# A nanobody against a Hyphomicrobiales transcriptional regulator

The target is a transcriptional regulator from Hyphomicrobiales, or possibly one domain of it. The site is mostly helical, mixing hydrophobic and charged side chains, with a few loop residues nearby.

Target sequence: MDGAANDPRTLRYVAEITRKLAKMLSRSRYHMLVYLLEMTAVEADSLADEQDPKRAPEPKRPQSSGG

Starting nanobody: QVQLQESGGGLVQAGGSLTLSCAVSGLTSRILATGWFRQAPGKEREFVAAITSAGLLTYYTDSVKGRFTISRDNAKNTVFLQMNSLKPEDTAVYYCAALARIVGTPPLSAENYNYWGQGTQVTVSS

A model of the two together, with the target as the first chain:
Amino acid sequence: MDGAANDPRTLRYVAEITRKLAKMLSRSRYHMLVYLLEMTAVEADSLADEQDPKRAPEPKRPQSSGG
Amino acid sequence: QVQLQESGGGLVQAGGSLTLSCAVSGLTSRILATGWFRQAPGKEREFVAAITSAGLLTYYTDSVKGRFTISRDNAKNTVFLQMNSLKPEDTAVYYCAALARIVGTPPLSAENYNYWGQGTQVTVSS
Repeated sequence: MDGAANDPRTLRYVAEITRKLAKMLSRSRYHMLVYLLEMTAVEADSLADEQDPKRAPEPKRPQSSGG
Repeated sequence: QVQLQESGGGLVQAGGSLTLSCAVSGLTSRILATGWFRQAPGKEREFVAAITSAGLLTYYTDSVKGRFTISRDNAKNTVFLQMNSLKPEDTAVYYCAALARIVGTPPLSAENYNYWGQGTQVTVSS
């Protein structure tokens, strides 16, 4: 069975914290870092969506790209 | 899965203003950025502005900086482009587009955008 790191709640928490980090840096000169943090938060929510069988997300996204 | 509908285009005198709207629907939770592109007759489509899904970053092409403002209303899944001090060279079809794939570069390149609206004509007369 999956450990805590694969838990959708953990992924949602990662997304939440990552958005807070992006907001913390949002007025800084580190625009690429803010951008990457925003992308990371969206990815974490997408992965959590894939773990939730009641959601019907994008099955056509190539799974091989996720490595 | 993501639908984009532009509105707000039209004919306006030089120096005037327009607000374009982009209503985004469908599976919007995967959208990383929403952008505006424009294409004048006989020219390539060019980047105008983009805003990230949380609204923390905005990007503008140099020729519109200080005149155009991109913003979003997350409650309505709507992105706006406020265009002030319009010039005849702003005449183009304006397209809304959504980025739904993580890329390691700022969201300025049209080829990275996954979903596109139909476009709305903006005509600026002198």

All structures and outcomes here come from computation, not measurement. Numbering runs sequentially along each chain, without an antibody scheme, and CDR1 to CDR3 are the nanobody's binding loops. Each mutant is built on and compared with the current lead, initially the starting nanobody.

## Gly55Pro + Gly104Val

These replacements affect glycines in CDR2 and CDR3, whose contacts are unknown because the starting nanobody has no reliable pose. Assume both are introduced: is binding predicted to drop?

Yes, it is predicted to drop, and the pose stays uncertain. Losing glycine restricts a loop's flexibility, but no contacts are available to explain the result.

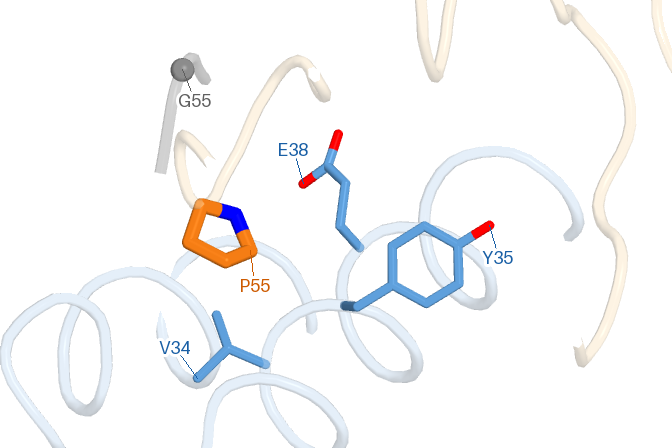
Gly55Pro near target Val34, Tyr35 and Glu38, with the old binder overlaid on the new pose (old side chain gray, new orange, target residues blue). Throughout, dashed lines are the polar contacts of just the one model drawn; some don't hold up in repeat predictions, and the text doesn't count them.

## Thr52His + Arg101Glu

CDR2 receives an imidazole ring and CDR3 a charge reversal, at positions with no established contacts. What is the predicted consequence for binding?

Modelled binding becomes weaker. The mutant also lacks a dependable pose, so the cause is unclear.

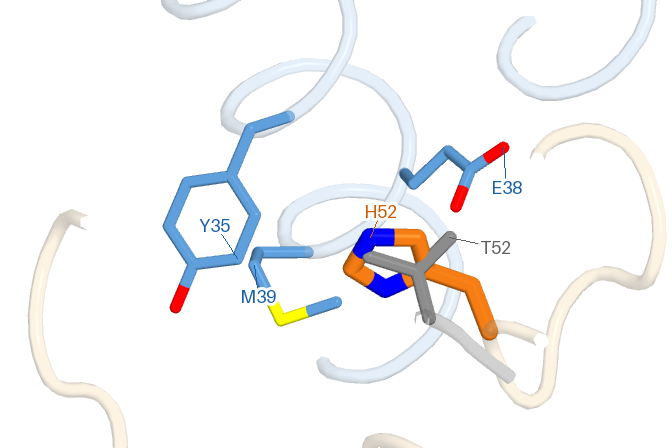
Thr52His with target Tyr35, Glu38 and Met39.

## Thr52Ser + Pro107Gln

CDR2 loses a methyl group and CDR3 a rigid proline, again with no known partners. Does computed affinity rise or fall?

Computed affinity falls. Without a credible pose, neither replacement can be singled out.

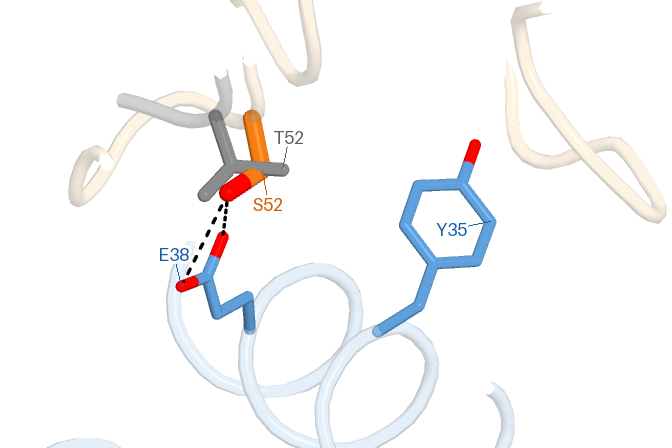
Thr52Ser with target Tyr35 and Glu38.

## Leu32Ile + Leu57Val

Two leucines with unknown contacts, in CDR1 and CDR2, become beta-branched residues. True or false: this costs the nanobody some predicted binding.

False; predicted binding improves greatly, and the mutant becomes the current lead. A well-defined pose appears, with Ile32 against target Tyr35, Met39 and Val42, and Val57 against target Val34. These compact hydrophobic side chains probably suit the helix's nonpolar face, though their separate contributions are unknown.

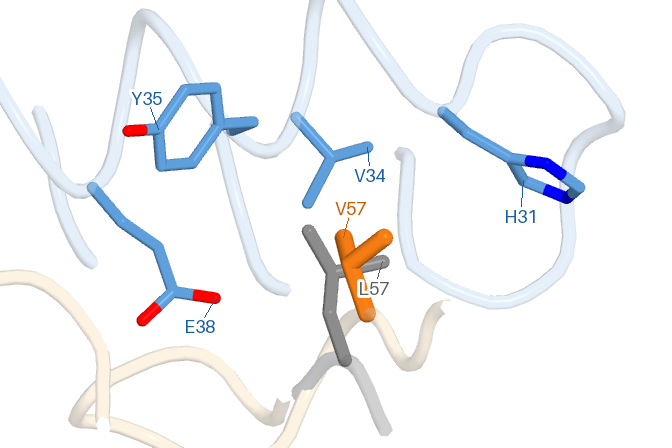
Leu57Val with target His31, Val34, Tyr35 and Glu38.

## Thr52Asn

In CDR2, Thr52 rests against target Tyr35 and Glu38 and hydrogen-bonds to the latter. With asparagine here, is the nanobody expected to keep, gain or lose binding?

It is expected to lose a great deal, and the pose becomes unreliable. Threonine's hydroxyl and methyl probably provide a combination of bonding and packing that the longer amide cannot match.

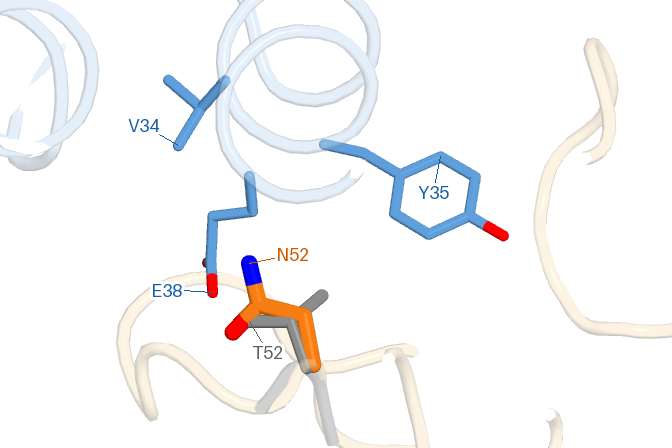
Thr52Asn overlaid on the earlier design's pose, with target Val34, Tyr35 and Glu38.

## Ile102Pro

Ile102 in CDR3 lies against target Met39 and Glu43. Does proline here compromise predicted binding?

No, it strengthens predicted binding, and this mutant takes over as the current lead. Pro102 touches only target Met39, so the benefit may come from a stiffer, better-shaped loop.

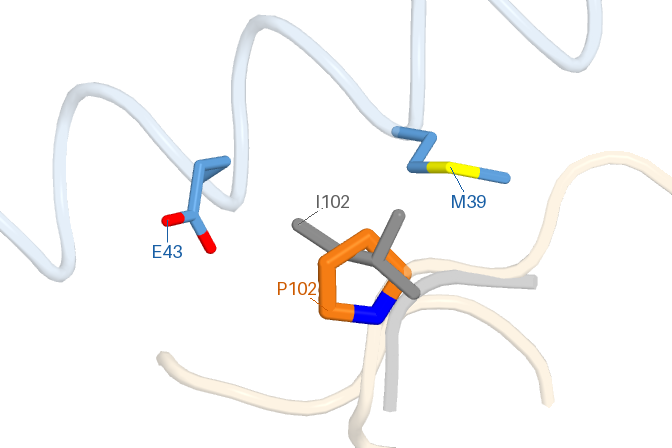
Ile102Pro with target Met39 and Glu43.

## Ile31Leu

Ile31 in CDR1 just grazes target Val42. If it becomes leucine, is binding predicted to drop?

Yes, a drop is predicted. Leu31 grazes the same residue, but nanobody Ser53 loses a hydrogen bond to target Glu38. The altered branching may shift the neighbouring loop.

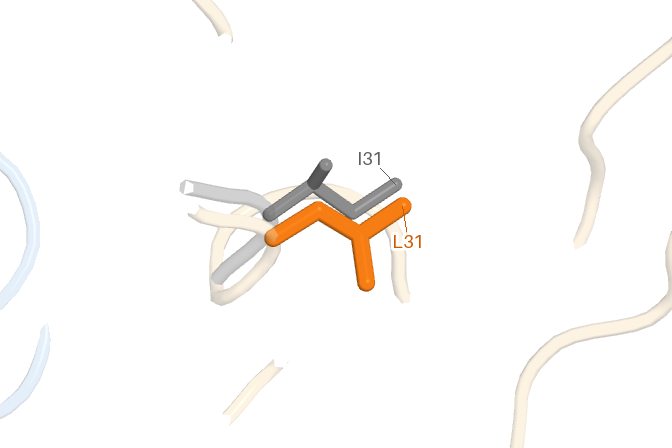
Ile31Leu, with no target residue near enough to draw.

## Arg30Tyr + Leu56Glu

Arg30 in CDR1 forms a salt bridge with target Glu50. Leu56 in CDR2 contacts target Ala22, Ser26, Val34 and Glu38, with a backbone hydrogen bond to Glu38. What do these replacements do to modelled binding?

Modelled binding becomes much weaker, and no trustworthy pose remains. Removing the salt bridge and placing an acid beside target Glu38 are both plausible causes.

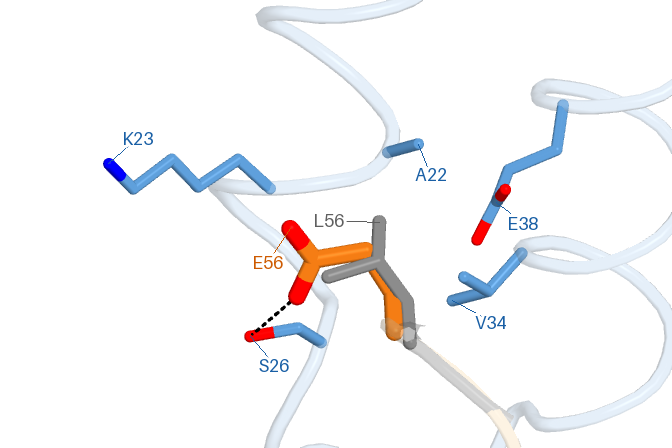
Leu56Glu with target Ala22, Lys23, Ser26, Val34 and Glu38.

## Ser53Leu + Val103Ile

Ser53 in CDR2 hydrogen-bonds to target Glu38 through both backbone and side chain, while Val103 in CDR3 brushes target Tyr35 and Met39. Does enlarging both raise or lower predicted affinity?

Predicted affinity falls sharply, and the pose becomes uncertain. Losing the serine hydroxyl or crowding CDR3 could contribute, but the pair cannot be separated.

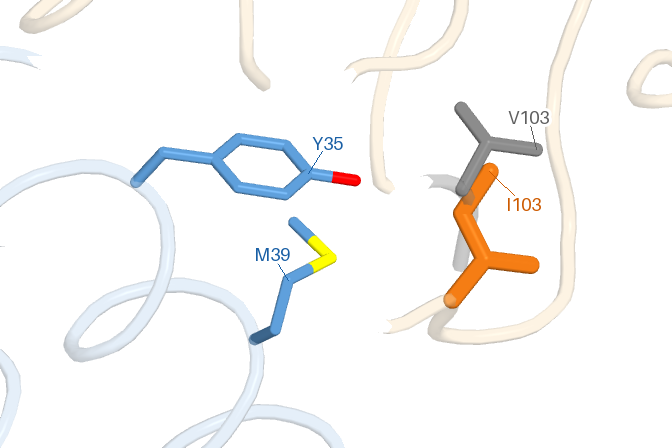
Val103Ile with target Tyr35 and Met39.

## Ser29Arg + Ile32Tyr

In CDR1, Ser29 hydrogen-bonds to target Asp49, and Ile32 sits on target Tyr35, Met39 and Val42. True or false: these replacements cost some computed binding.

False; computed binding improves, making this the current lead. Arg29 finds no stable partner, while Tyr32 covers target Met39, Val42 and Glu43 and hydrogen-bonds to Glu43. Target Tyr35 gains packing from nanobody Val57 and Tyr59 and a hydrogen bond from the Val103 backbone.

In exchange, the nanobody loses the Arg30 salt bridge to target Glu50, the Ser53 side-chain bond to target Glu38 and the Pro102 contact with target Met39. Tyrosine's ring and hydroxyl seem suited to this mixed surface, although Arg29 may share the credit.

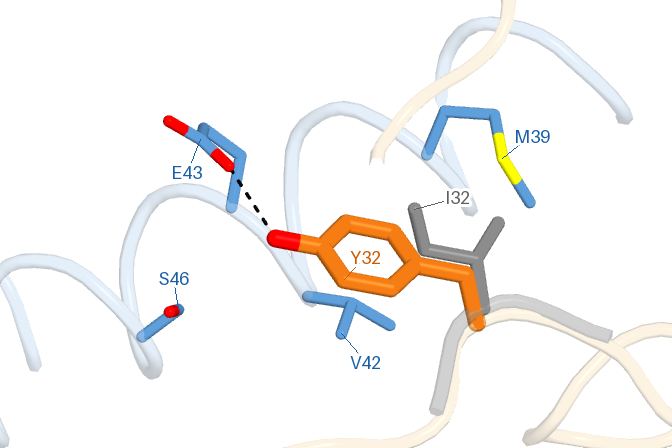
Ile32Tyr with target Met39, Val42, Glu43 and Ser46, the old binder overlaid on the new pose.

## Tyr32Trp

Tyr32 in CDR1 spans target Met39, Val42 and Glu43, hydrogen-bonding to the last. Is tryptophan expected to keep, gain or lose binding?

A large loss is expected, despite added contacts. Trp32 retains the packing, reaches target Ser46 and bonds to the backbone of target Met39. Nanobody Arg29 now touches target Arg55, and Arg30 bonds to target Ser46. The hydrogen bond to target Glu43 is gone, however, suggesting that tyrosine's hydroxyl and fit matter more than ring area.

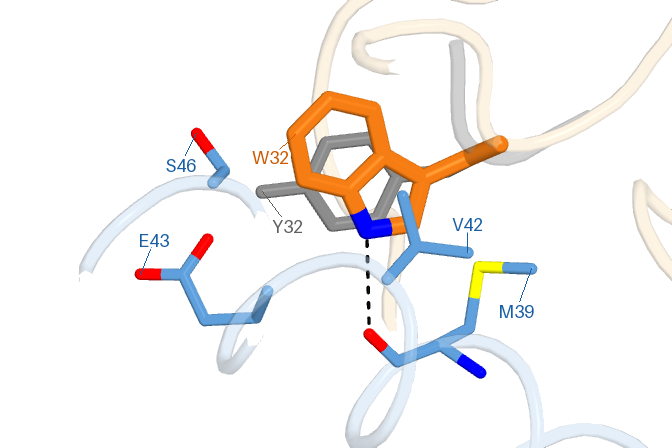
Tyr32Trp with target Met39, Val42, Glu43 and Ser46.

## Arg30Gly + Gly104Tyr

Arg30 in CDR1 now forms a salt bridge with target Asp49 and contacts target Asp45 and Ser46, while lying near the like-charged target Arg12, Arg55 and Lys60. Gly104 in CDR3 skims target Met32, Tyr35 and Leu36. Do these replacements compromise modelled binding?

Yes, modelled binding suffers. Gly30 only grazes target Val42 and Ser46, and Tyr104 leans on target Leu36. The lost salt bridge may outweigh any relief of repulsion, or CDR3 may need its glycine.

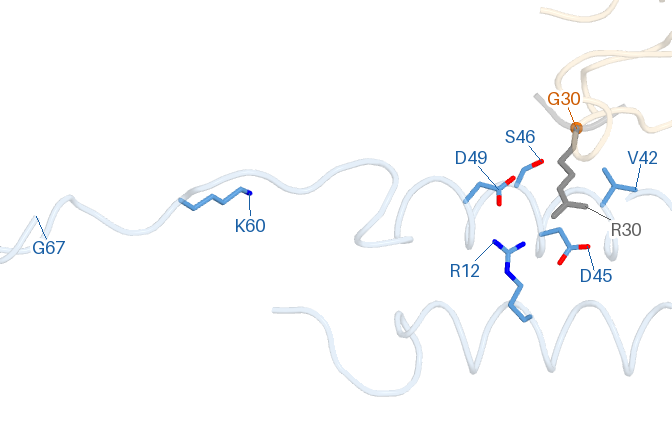
Arg30Gly with target Arg12, Val42, Asp45, Ser46, Asp49 and Lys60.

## Thr28Ser + Pro102Gln

Thr28 in CDR1 has no lasting target contact, and Pro102 in CDR3 now rests on target Glu43. Assume both are replaced: is binding predicted to drop?

Yes, it is predicted to drop steeply. Ser28 remains unengaged, and Gln102 and nanobody Thr52 touch target Met39, but the Val103 backbone loses its bond to target Tyr35. A looser CDR3 is a plausible cause, though Ser28 cannot be excluded.

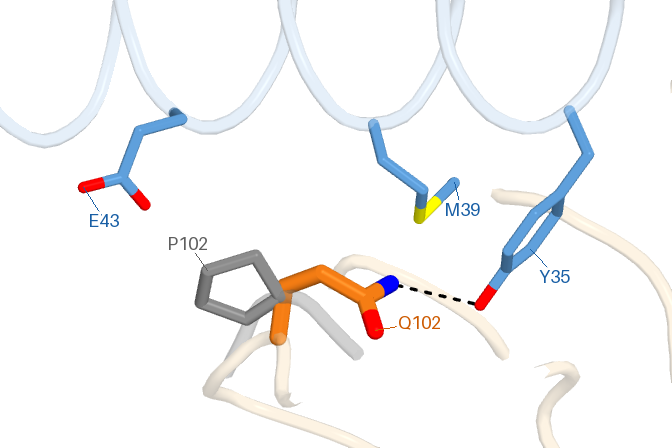
Pro102Gln with target Tyr35, Met39 and Glu43.

## Tyr32Lys + Leu56Glu

Tyr32 in CDR1 contacts target Met39, Val42 and Glu43, while Leu56 in CDR2 nestles among target Ala22, Lys23, Ser26, Val34 and Glu38. What is the predicted consequence of putting charges at both positions?

Predicted binding becomes far weaker, with no reliable pose. Opposite charges lie nearby on the target, but probably cannot compensate for lost hydrophobic packing. Both mutants containing Glu56 fare badly, although neither isolates it.

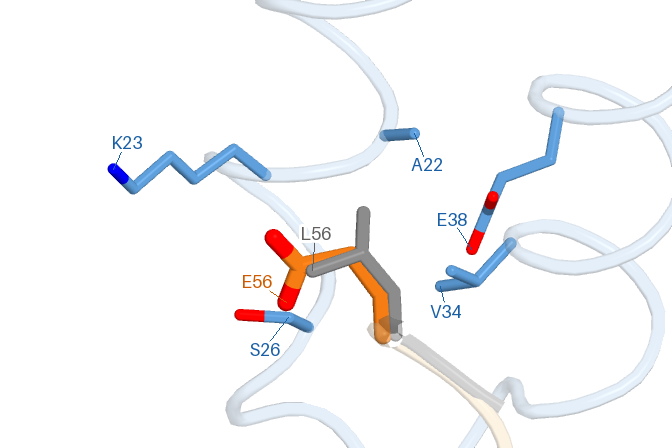
Leu56Glu with target Ala22, Lys23, Ser26, Val34 and Glu38.

## Leu27Gly + Pro106Leu

Leu27 in CDR1 makes glancing contact with target Glu58, and Pro106 in CDR3 sits against target Met32. Does this mutant gain or lose computed affinity?

It loses much of its computed affinity. Gly27 has no steady partner, and Leu106 touches target Met32 and Tyr35. Nanobody Tyr32, Leu56 and Val57 lose packing on target Glu43, Val34 and Tyr35, respectively. Such scattered losses suggest that altered loop shapes unsettle the interface.

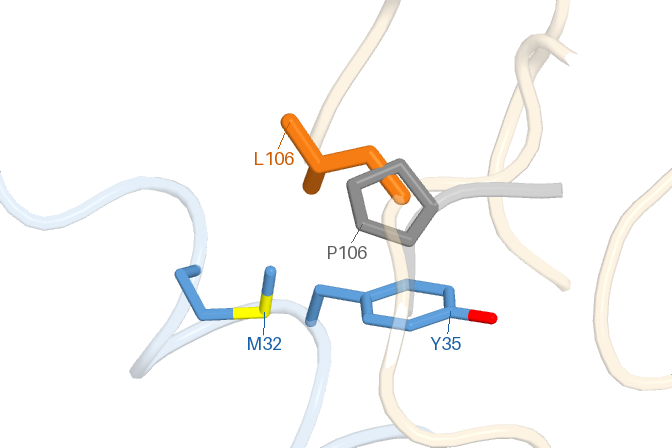
Pro106Leu with target Met32 and Tyr35.

## Leu27Asn

Here Leu27 of CDR1, which only brushes target Glu58, is replaced alone. True or false: asparagine costs some predicted binding.

True, predicted binding declines. Asn27 makes no persistent target contact. So small a contact change explains little, and leucine may instead support CDR1 internally.

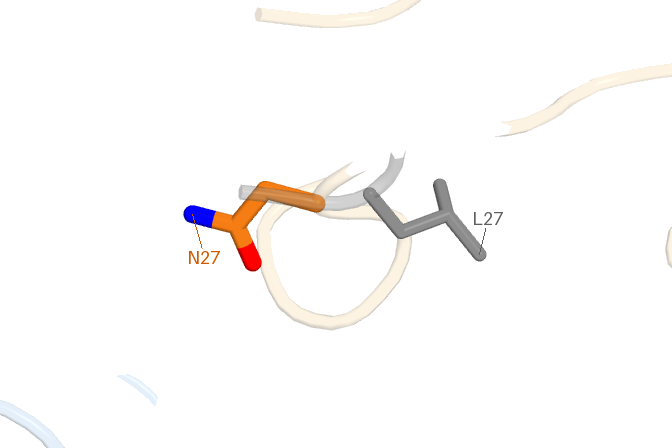
Leu27Asn, with the old binder overlaid on the new pose and no target residue close enough to draw.

## Ser53Arg

In the current lead, Ser53 of CDR2 only lightly touches target Glu38 and Val42. Is arginine expected to keep, gain or lose binding?

It is expected to keep about the same binding, and is not adopted. Arg53 lies against target Val42 without forming a salt bridge. In this pose the position apparently has room for a long, flexible side chain.

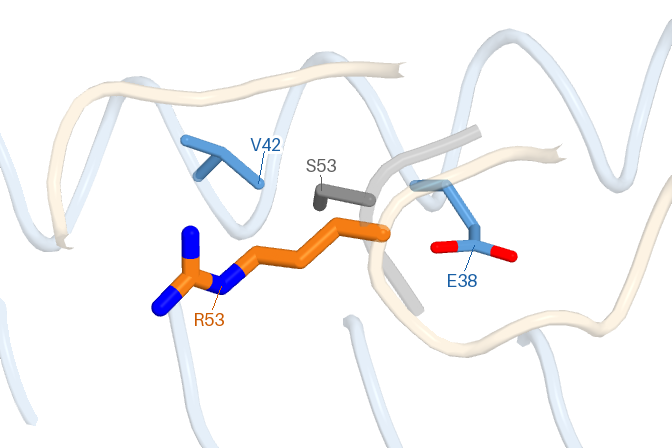
Ser53Arg with target Glu38 and Val42.

## Pro102Lys

Pro102 in CDR3 rests against the acidic target Glu43. Does lysine here compromise computed binding?

Yes, computed binding is severely compromised. Lys102 finds no stable partner, and nanobody Tyr32, Thr52 and Val57 lose packing on target Glu43, Glu38 and Tyr35, respectively. Arg30 regains its salt bridge to target Glu50 and Ser53 its bonds to target Glu38, without making up the loss. Together with the isoleucine and glutamine results, this suggests that proline's backbone constraint matters most here.

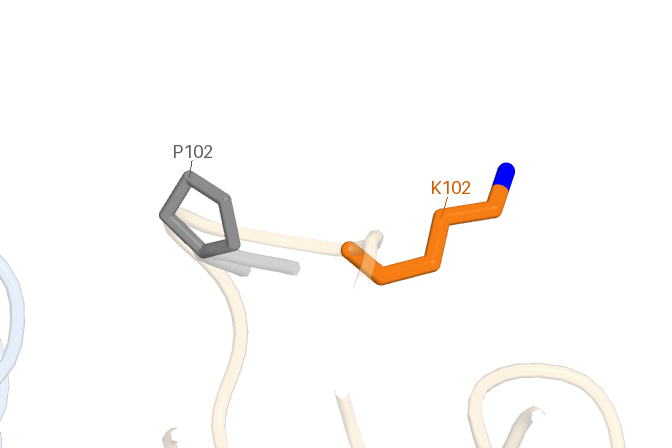
Pro102Lys, with the old binder overlaid on the new pose and no target residue within drawing range.

## Leu56Phe

Leu56 in CDR2 contacts target Ala22, Lys23, Ser26, Val34 and Glu38, its backbone bonding to Glu38. If it becomes phenylalanine, is binding predicted to drop?

No, it is predicted to stay roughly level, and the current lead stands. Phe56 keeps the backbone bond and all the packing except that on target Val34. The patch seems to accept either hydrophobic shape.

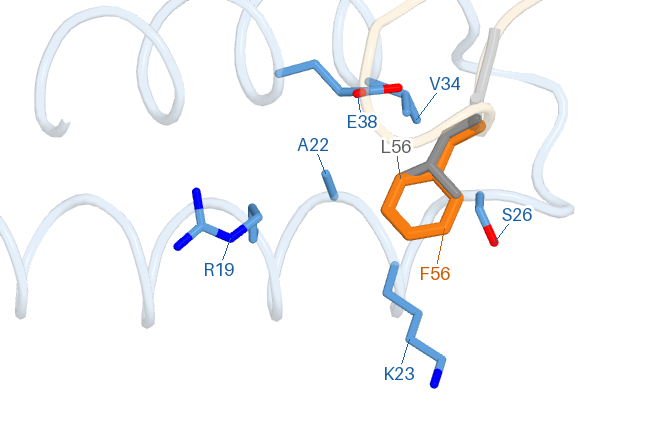
Leu56Phe with target Arg19, Ala22, Lys23, Ser26, Val34 and Glu38.

## The resulting nanobody

The best design carries Ser29Arg, Leu32Tyr (by way of isoleucine), Leu57Val and Ile102Pro. It has a confidently modelled interface and far better predicted binding than the start.

Final nanobody: QVQLQESGGGLVQAGGSLTLSCAVSGLTRRIYATGWFRQAPGKEREFVAAITSAGLVTYYTDSVKGRFTISRDNAKNTVFLQMNSLKPEDTAVYYCAALARPVGTPPLSAENYNYWGQGTQVTVSS

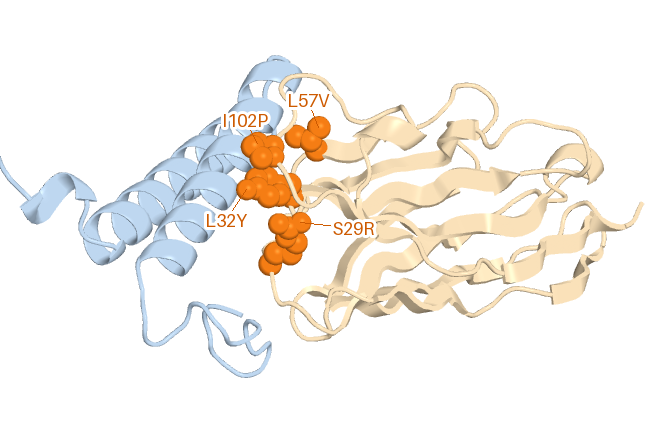
The whole final complex, with the target pale blue, the nanobody pale orange and side chains that differ from the start as orange spheres.

## What this target wants from a binder

The predictions favor an interface centred on target Tyr35 and Glu38. Tyr35 is surrounded by nanobody Thr52, Val57, Tyr59 and Pro107 and bonds to the backbones of Val103 and Thr105. Glu38 takes hydrogen bonds from nanobody Thr52 and the backbones of Ala54 and Leu56.

On the nanobody, they favor threonine at 52, leucine or phenylalanine at 56, and a compact valine at 57. Tyrosine at 32 covers target Met39 and Val42 while bonding to Glu43, and arginine at 30 pairs with target Asp49. Proline is preferred at 102, and Pro106, against target Met32, appears worth keeping. So do Leu27 and Ile31, despite their slight contact, while position 53 accepts serine or arginine.

The predictions discourage asparagine at 52, tryptophan at 32, lysine at 102 and, on evidence from paired replacements only, charges at 32 or 56. Extra contacts or a nearby opposite charge are not enough to improve predicted binding when the existing fit is disturbed.